The target is a BlaI/MecI/CopY family transcriptional regulator from Alphaproteobacteria: MQPPSPSEMAVLKTLWNEGALSAREVHARLGGPQDWSYSTTRTLISRMVEKGLVSRRDSHGLAVFAPALSKAAVLSGMVRRFSAQVFDLDAPLPASAFAGSPLLDDDDLAELETLLEQEGGEKEN

The starting binder is a nanobody: QLQLVESGGGLVQAGGSMRLSCAASRNIVKYVMGWHRQAPGKQRELVAKIDNRVAEYADSVKGRFTISRDNTKNTVYLQMNSLKVEDTAVYYCAAYLPASTLAYWGQGTQVTVSS

This is the structural model for those sequences.
């Protein structure tokens, strides 16, 4: 999987921290800081649904969006590649190497460690 | 880290109602919250789950059970109506990390439905 773009990551971070949101709610958090229109927010979310980064569900006639991948799932692939290809390590860096990140809380670190300890990365079913 | 404590279980007559509560030790906004149950000799099964807005139910409980959450009180509820003997089980609260199979679990509360 290709890493999320900076804009896609901004949306994912919002959803990971706040749970499922409508497109209006996502825009309320990101439109100002990202300097983009509501139409831009809707288009970005729509493309993220097509790419499998975000899932859509309807709630009382309103589309609601949730992350389709956990923080740890997005990061584990990147960490494995960096560990093997950049640092020539026989095993991935441990999740504790990233404990200083404001992106990762204790829950995220625990899940990331679990994923990095799994063999391969082909647990897709 | 996240601790979940269920309450509200007990003995109830068939056809009756009962409300389970699950108190979380911290904010639950980011989690998908759920209720599972395990009857004697059976595997644990999903009963209901809810993100911020969307609830999903097992077919066996649709129309009888309602899951809800109050994020300001860090609490999740399961309202169980029209209870049947088959609903007898230990009920567990769960909190799932976003888009993850990893979850925190409570200790469970017994629900017994007598005929």
């Amino acid at each position: 999987m290709q890493p999320p773009s900076p804009s896609e990551m901004a949306v994912l971070k919002t959803l990971w921290n706040e749970g499922a949101l409508s497109a209006r709610e996502v825009h309320a958090r990101l439109g100002g800081p990202q300097d983009w229109s509501y139409s831009t927010t809707r288009t970005l979310i729509s493309r993220m649904v097509e790419k499998g980064l975000v899932s859509r569900r309807d709630s009382h006639g309103l589309a609601v969006f949730a992350p389709a991948l956990s923080k740890a799932a997005v990061l584990s692939g990147m960490v494995r590649r960096f560990s093997a290809q950049v640092f020539d390590l026989d095993a991935p860096l441990p999740a504790s190497a990233f404990a200083g990140s404001p992106l990762l809380d204790d829950d995220d670190l625990a899940e990331l460690e679990t994923l990095l300890e799994q063999e391969g990365g082909e647990k897709e079913n | 880290q996240l601790q979940l404590v269920e309450s509200g279980g007990g003995l109830v007559q068939a056809g009756g109602s009962m409300r389970l509560s699950c108190a979380a030790s911290r904010n639950i906004v980011k989690y998908v919250m759920g209720w599972h149950r395990q009857a004697p000799g059976k595997q644990r099964e999903l009963v209901a789950k809810i993100d911020n807005r969307v609830a999903e139910y097992a077919d066996s409980v649709k129309g009888r059970f309602t899951i809800s959450r109050d994020n300001t009180k860090n609490t999740v509820y399961l309202q169980m109506n029209s209870l049947k003997v088959e609903d007898t089980a230990v009920y567990y609260c769960a909190a799932y990390l976003p888009a993850s199979t990893l979850a925190y679990w409570g200790q469970g509360t017994q629900v017994t439905v007598s005929s």

On one side of the site, the target presents an acidic stretch, Asp105 to Asp108 plus Glu111, which the nanobody meets with CDR1 and CDR3. The tip of CDR3 rests on the target's Pro67 to Leu69, while CDR2 covers a mixed surface around the target's Ala20, Glu25, Arg57 and Val64.

Numbering runs sequentially along each chain and follows no antibody scheme. Each candidate is made from, and compared with, the best design so far, called the parent sequence. The structures are computed rather than measured, so every effect on binding is a prediction too.

## Candidate 1: Ala99Leu

Ala99, in CDR3, lies against the target's Ala68 and Leu69. Leucine here is expected to hurt badly. No reliable binding mode emerges, which suggests there is little room for a larger side chain against this loop.

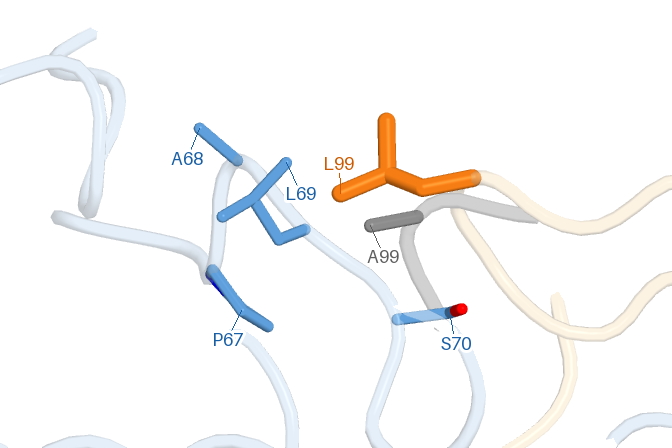
Ala99Leu beside target Pro67 to Ser70, with the old side chain gray, the new one orange and target residues blue. These views use one predicted model apiece and draw its polar contacts as dashes; the text follows the consensus of the predictions, so the two can differ.

## Candidate 2: Tyr104Lys

Tyr104 of CDR3 leans on target Asp107 and hydrogen bonds to it. The lysine variant is a better predicted binder and becomes the parent sequence. Lys104 keeps the packing and forms a salt bridge, probably a better match for this acidic stretch. Elsewhere, nanobody Lys30 gains a bridge to target Asp108, while nanobody Glu56 loses its bridge to target Arg57.

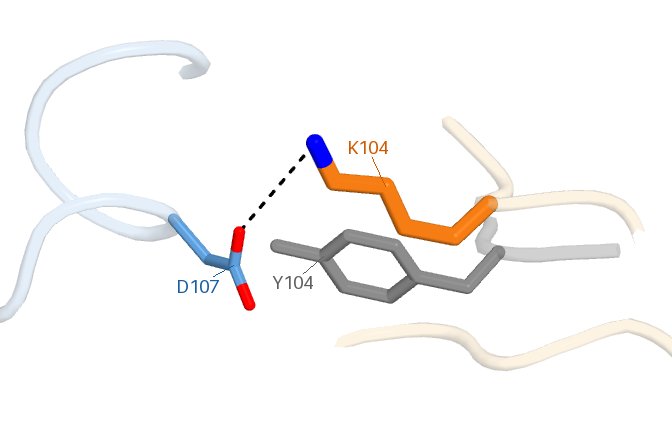
Tyr104Lys beside target Asp107.

## Candidate 3: Leu97Arg and Lys104Tyr

In CDR3, Leu97 rests on target Asp107 and Asp108, and Lys104 pairs with Asp107. Introducing arginine while restoring tyrosine underperforms in silico. Arg97 bridges to target Glu111, but position 104 reverts to a hydrogen bond. Undoing the previous gain could account for the result.

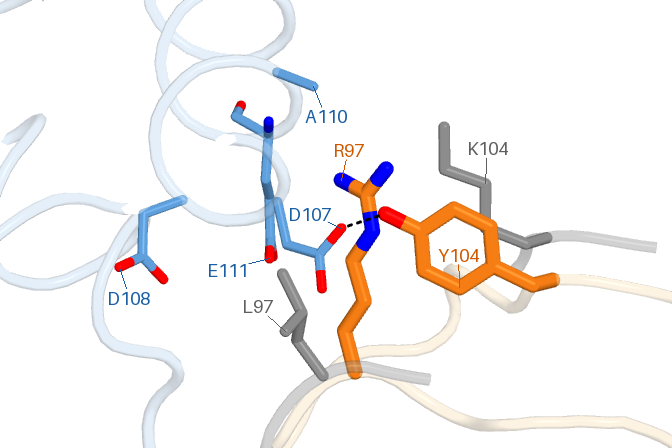
Leu97Arg and Lys104Tyr with target Asp107, Asp108 and Glu111.

## Candidate 4: Arg26Tyr and Lys30Asn

These CDR1 residues both form salt bridges, Arg26 with target Asp105, Asp106 and Asp107, and Lys30 with Asp105 and Asp108. The candidate is far less likely to bind, by the model, and cannot be placed with confidence. Removing so much positive charge opposite the aspartates is the likely cause.

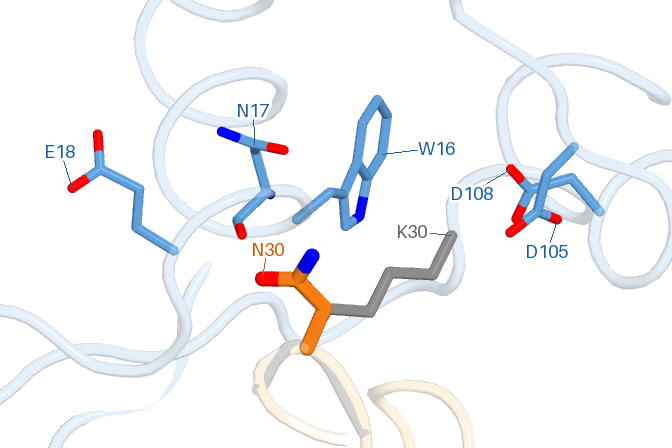
Lys30Asn, laid onto the parent's pose, near target Asn17, Asp105 and Asp108.

## Candidate 5: Ser100Thr

Ser100 in CDR3 hydrogen bonds to target Glu111. Threonine is predicted to be severely damaging, leaving no dependable complex. Since the hydroxyl is retained, the added methyl may crowd the site or alter the loop's shape.

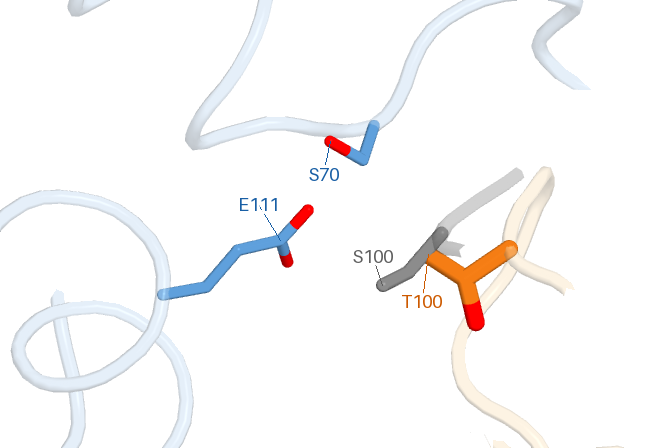
Ser100Thr near target Ser70 and Glu111.

## Candidate 6: Leu97Tyr and Ala99Leu

Both substitutions enlarge CDR3 residues, Leu97 over target Asp107 and Asp108, and Ala99 over target Ala68 and Leu69. This is a much poorer predicted binder. Tyr97 lies against target Ser70 and Glu111, Leu99 only grazes its loop, and nanobody Tyr31 loses its hydrogen bond to Asp107. Excess bulk is plausible, given how Ala99Leu fares alone.

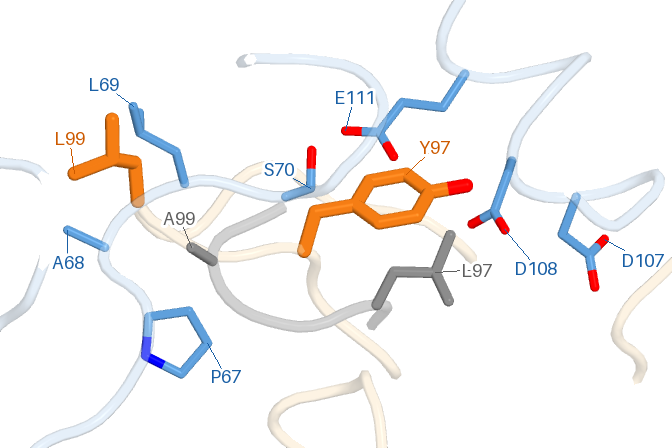
Leu97Tyr and Ala99Leu with target Pro67 to Ser70, Asp107, Asp108 and Glu111.

## Candidate 7: Asp51Arg

Asp51 of CDR2 forms a salt bridge with target Arg57. Reversing its charge is expected to hurt greatly. Arg51 finds no lasting partner, the nanobody shifts, and its Asn52 lets go of target Glu18 and Gly19. Repulsion from Arg57 and the longer side chain may both contribute.

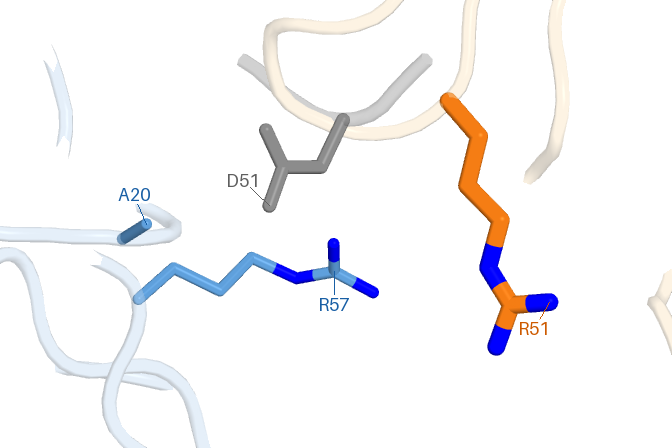
Asp51Arg near target Ala20 and Arg57.

## Candidate 8: Asn52Met and Pro98Leu

Asn52 in CDR2 hydrogen bonds to the target backbone at Glu18 and Ala20, while Pro98 in CDR3 touches target Trp16. The pair of substitutions underperforms heavily in silico, with no credible docking. Methionine cannot replace those hydrogen bonds and leucine lacks proline's rigidity, so either could be responsible.

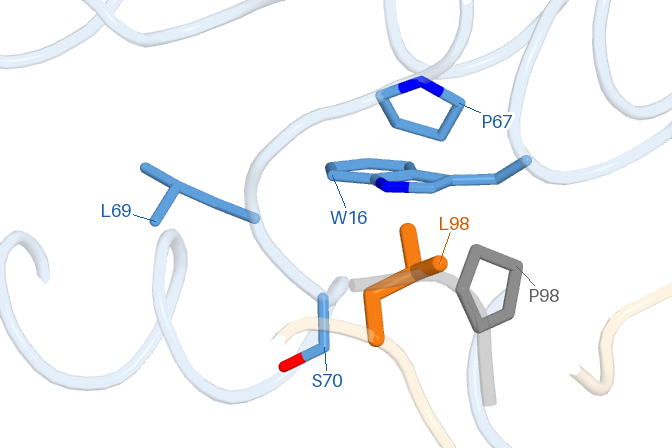
Pro98Leu among target Trp16, Pro67, Leu69 and Ser70.

## Candidate 9: Tyr31Asn and Arg53Asp

Tyr31 of CDR1 hydrogen bonds to target Asp107, and Arg53 of CDR2 pairs with target Glu25. By the model, binding becomes far less likely, and the placement is uncertain. Asp53 would face a like charge, though that effect cannot be separated from the loss of the tyrosine.

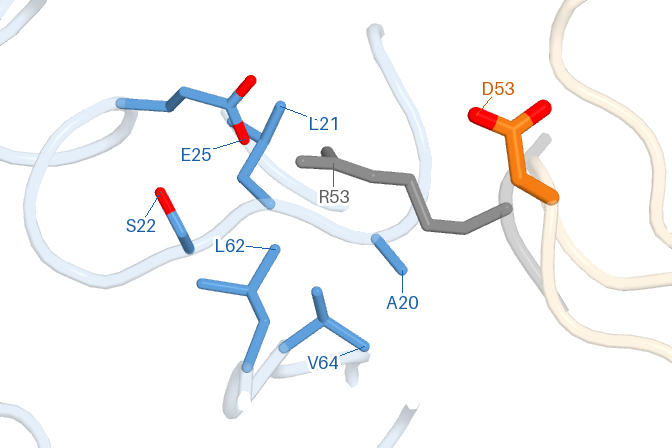
Arg53Asp, laid onto the parent's pose, near target Glu25, Leu62 and Val64.

## Candidate 10: Tyr31Glu

Here Tyr31, with its hydrogen bond to target Asp107, changes alone. Glutamate is predicted to be very damaging and yields no convincing complex. It removes the ring and brings a negative charge toward the aspartates, both probably unfavorable.

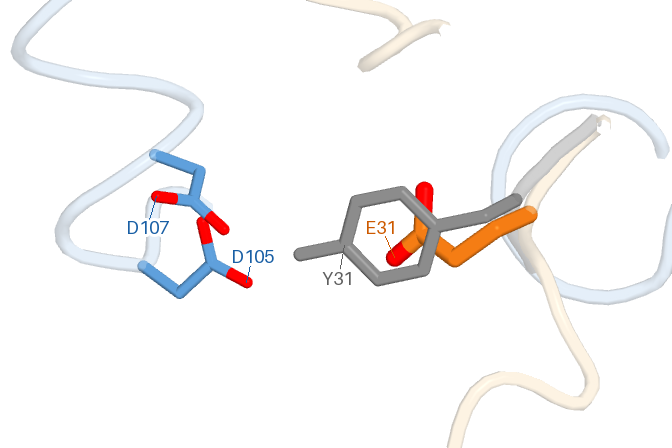
Tyr31Glu, laid onto the parent's pose, beside target Asp105 and Asp107.

## Candidate 11: Tyr31Ala and Leu97Val

Both substitutions shorten side chains that touch target Asp107, with Leu97 also reaching Asp108. The result is a far poorer predicted binder with no well-defined position. Less coverage of the acidic helix may explain it, although neither substitution is isolated.

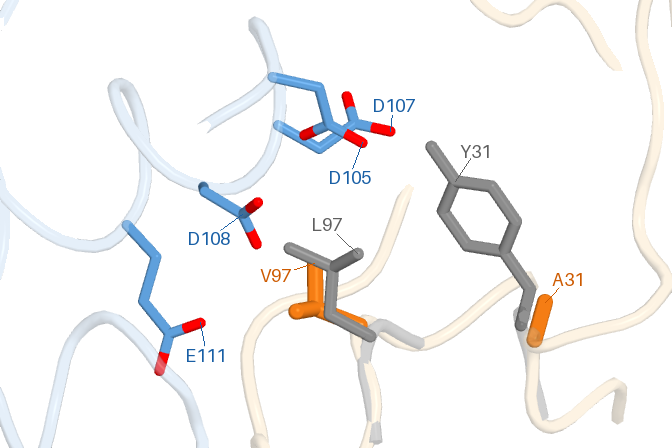
Tyr31Ala and Leu97Val with target Asp105, Asp107, Asp108 and Glu111.

## Candidate 12: Leu97Arg and Ala99Gly

In the parent sequence, Leu97 covers target Asp107 and Asp108, and Ala99 meets target Ala68 and Leu69. Together these substitutions are expected to hurt. Arg97 bridges to target Asp107 and Glu111, and Gly99 makes a backbone hydrogen bond with Ala68. However, nanobody Ser100 and Leu102 lose their hold on Glu111, so the new contacts may cost more than they add.

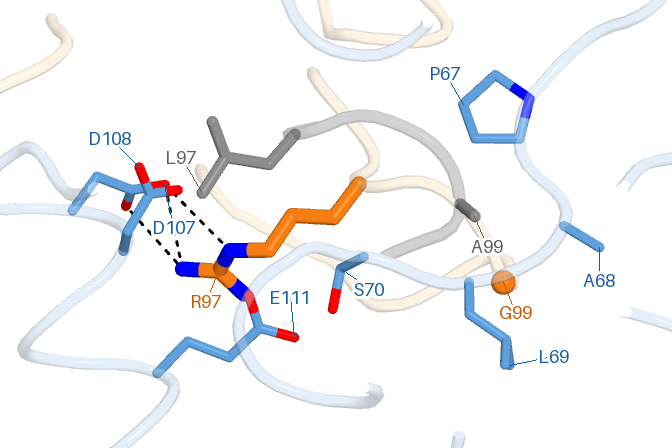
Leu97Arg and Ala99Gly with target Ala68, Ser70, Asp107 and Glu111.

## Candidate 13: Lys30Arg and Leu97Arg

Lys30 pairs with target Asp105 and Asp108, close to target Lys71, and Leu97 sits on Asp107 and Asp108. With arginine at both positions, the candidate underperforms in silico. Arg97 takes over the salt bridges and the proximity to Lys71, leaving Arg30 against target Asn17. The arginines seem to compete for the same partners.

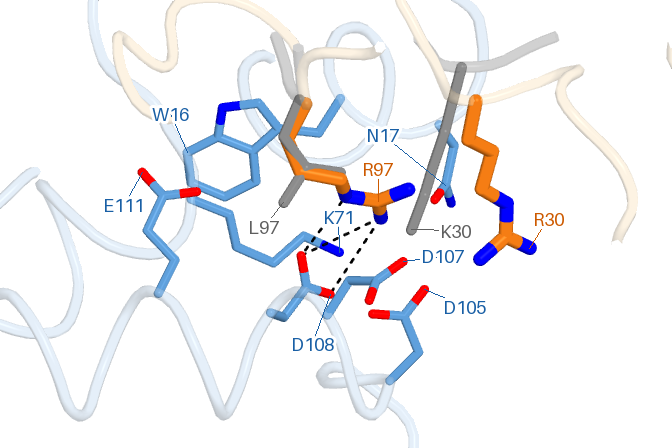
Lys30Arg and Leu97Arg with target Asn17, Lys71, Asp105 and Asp108.

## Candidate 14: Arg26Gln and Tyr31Phe

Arg26 bridges to the target's Asp105 through Asp107, and Tyr31 hydrogen bonds to Asp107. The model makes this candidate less likely to bind. Neither new residue keeps a steady contact, presumably for want of the charge and the hydroxyl. The drop is milder than in the other Tyr31 variants, hinting that the ring has value, though the accompanying substitutions differ.

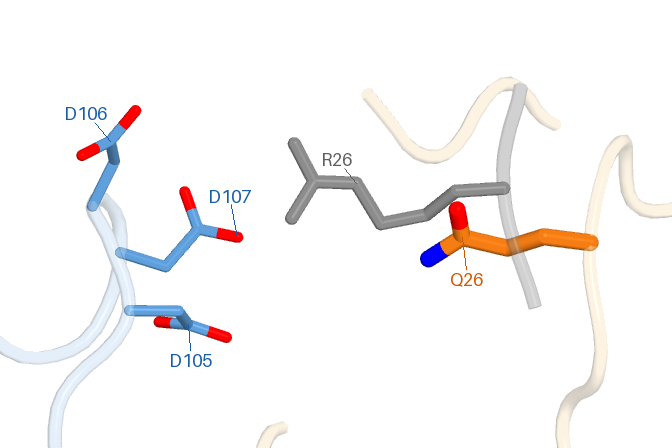
Arg26Gln beside target Asp105, Asp106 and Asp107.

## Candidate 15: Tyr31Ile and Val54Ile

Tyr31 holds target Asp107, whereas Val54 in CDR2 merely brushes target Arg57 and Ser59. Isoleucine at both is predicted to be highly damaging, and no trustworthy arrangement results. Earlier candidates point suspicion at position 31, but Val54Ile is not tested alone.

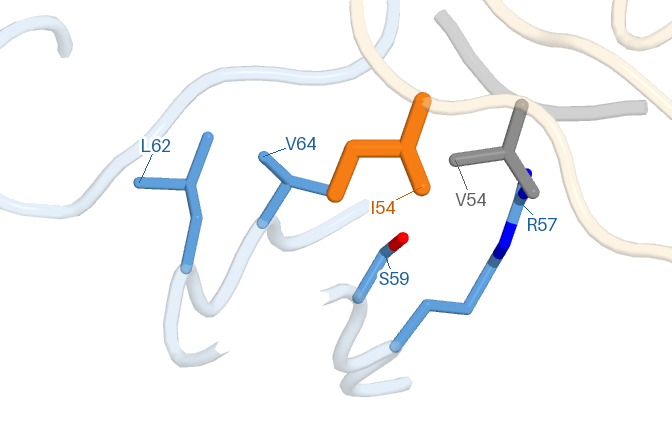
Val54Ile among target Arg57, Ser59, Leu62 and Val64.

## Candidate 16: Arg26Val and Glu56Pro

Arg26 engages the target's aspartates, while Glu56 in CDR2 has only a glancing contact with target Arg57. This combination is a much poorer predicted binder, with no settled orientation. Valine gives up the salt bridges, and proline may also distort the CDR2 backbone.

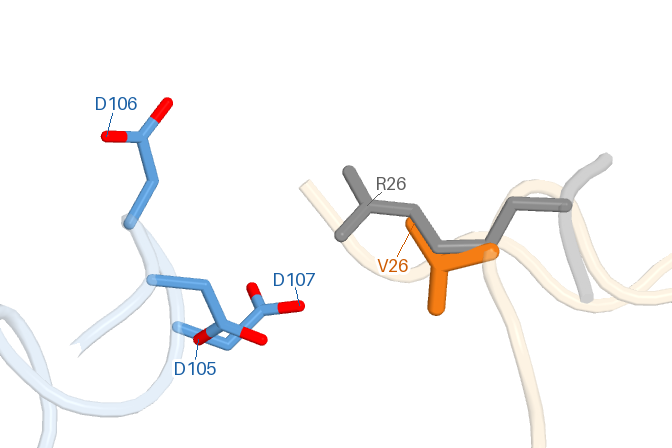
Arg26Val beside target Asp105, Asp106 and Asp107.

## Candidate 17: Leu97Ala

This substitution trims the leucine lying on target Asp107 and Asp108. It is expected to hurt. Ala97 makes no lasting contact, and the nanobody also loses the bonds from its Lys30 to Asp108 and its Tyr31 to Asp107. Leucine probably helps hold those polar contacts in place.

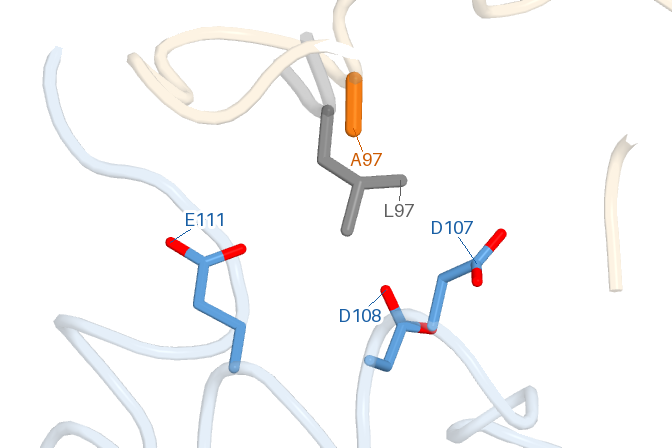
Leu97Ala near target Asp107, Asp108 and Glu111.

## Candidate 18: Lys30Arg and Tyr96Ser

Lys30 bridges to target Asp105 and Asp108, while Tyr96 in CDR3 has no regular contact with the target. The candidate outperforms in silico, and both substitutions enter the parent sequence. Arg30 keeps the bridges and adds packing against target Asn17, although it remains near target Lys71. This fits the idea of competition in candidate 13, since position 97 is leucine here. Ser96 makes no steady contact but could act through loop shape, so the credit cannot be assigned.

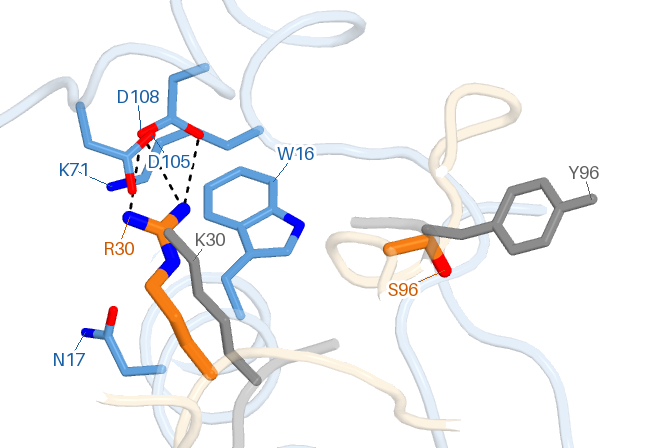
Lys30Arg and Tyr96Ser with target Asn17, Lys71, Asp105 and Asp108.

## Candidate 19: Val54Phe and Lys104Arg

In the new parent sequence, Val54 rests on target Ser59 and Val64, and Lys104 pairs with target Asp107. The substitutions are predicted to be advantageous together, and both are kept. Phe54 spreads over target Ala20, Leu62 and Val64, a nonpolar patch suited to an aromatic ring. Arg104 retains the salt bridge and also lies against Asp107. Either change could supply the gain.

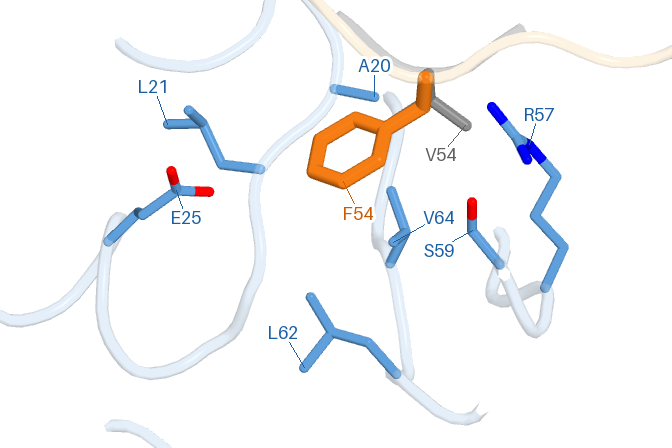
Val54Phe among target Ala20, Arg57, Ser59, Leu62 and Val64.

## The resulting design

Candidate 19 is the best overall and a far better predicted binder than the start, with a confidently modelled interface. It carries Lys30Arg, Val54Phe, Tyr96Ser and Tyr104Arg.

Its sequence is: QLQLVESGGGLVQAGGSMRLSCAASRNIVRYVMGWHRQAPGKQRELVAKIDNRFAEYADSVKGRFTISRDNTKNTVYLQMNSLKVEDTAVYYCAASLPASTLARWGQGTQVTVSS

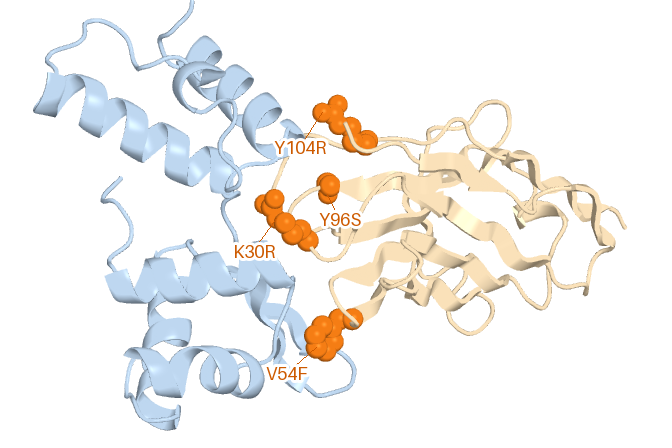
The whole final complex, with the target pale blue, the nanobody pale orange and side chains that differ from the start as orange spheres.

## What this target wants

The predictions favor positive side chains facing the target's Asp105 to Asp108: arginine at nanobody position 26, and arginine or lysine at 30 and 104. Alongside them, they favor Tyr31 for its hydrogen bonding and Leu97 for its packing. Extra charge does not automatically help, as every candidate with Arg97 falls behind despite its new salt bridges, albeit always with a second substitution.

In CDR2, the favored design places Phe54 on the target's nonpolar patch, Asp51 and Asn52 at the backbone of target Ala20, and Arg53 and Glu56 opposite target Glu25 and Arg57. At the CDR3 tip it keeps the compact Pro98, Ala99 and Ser100, with Ser100 and Leu102 meeting target Glu111.

The predictions argue against adding bulk at nanobody position 99 or 100, trimming Leu97, putting arginine at 51 or an acid at 31, and stripping CDR1 of its positive charge.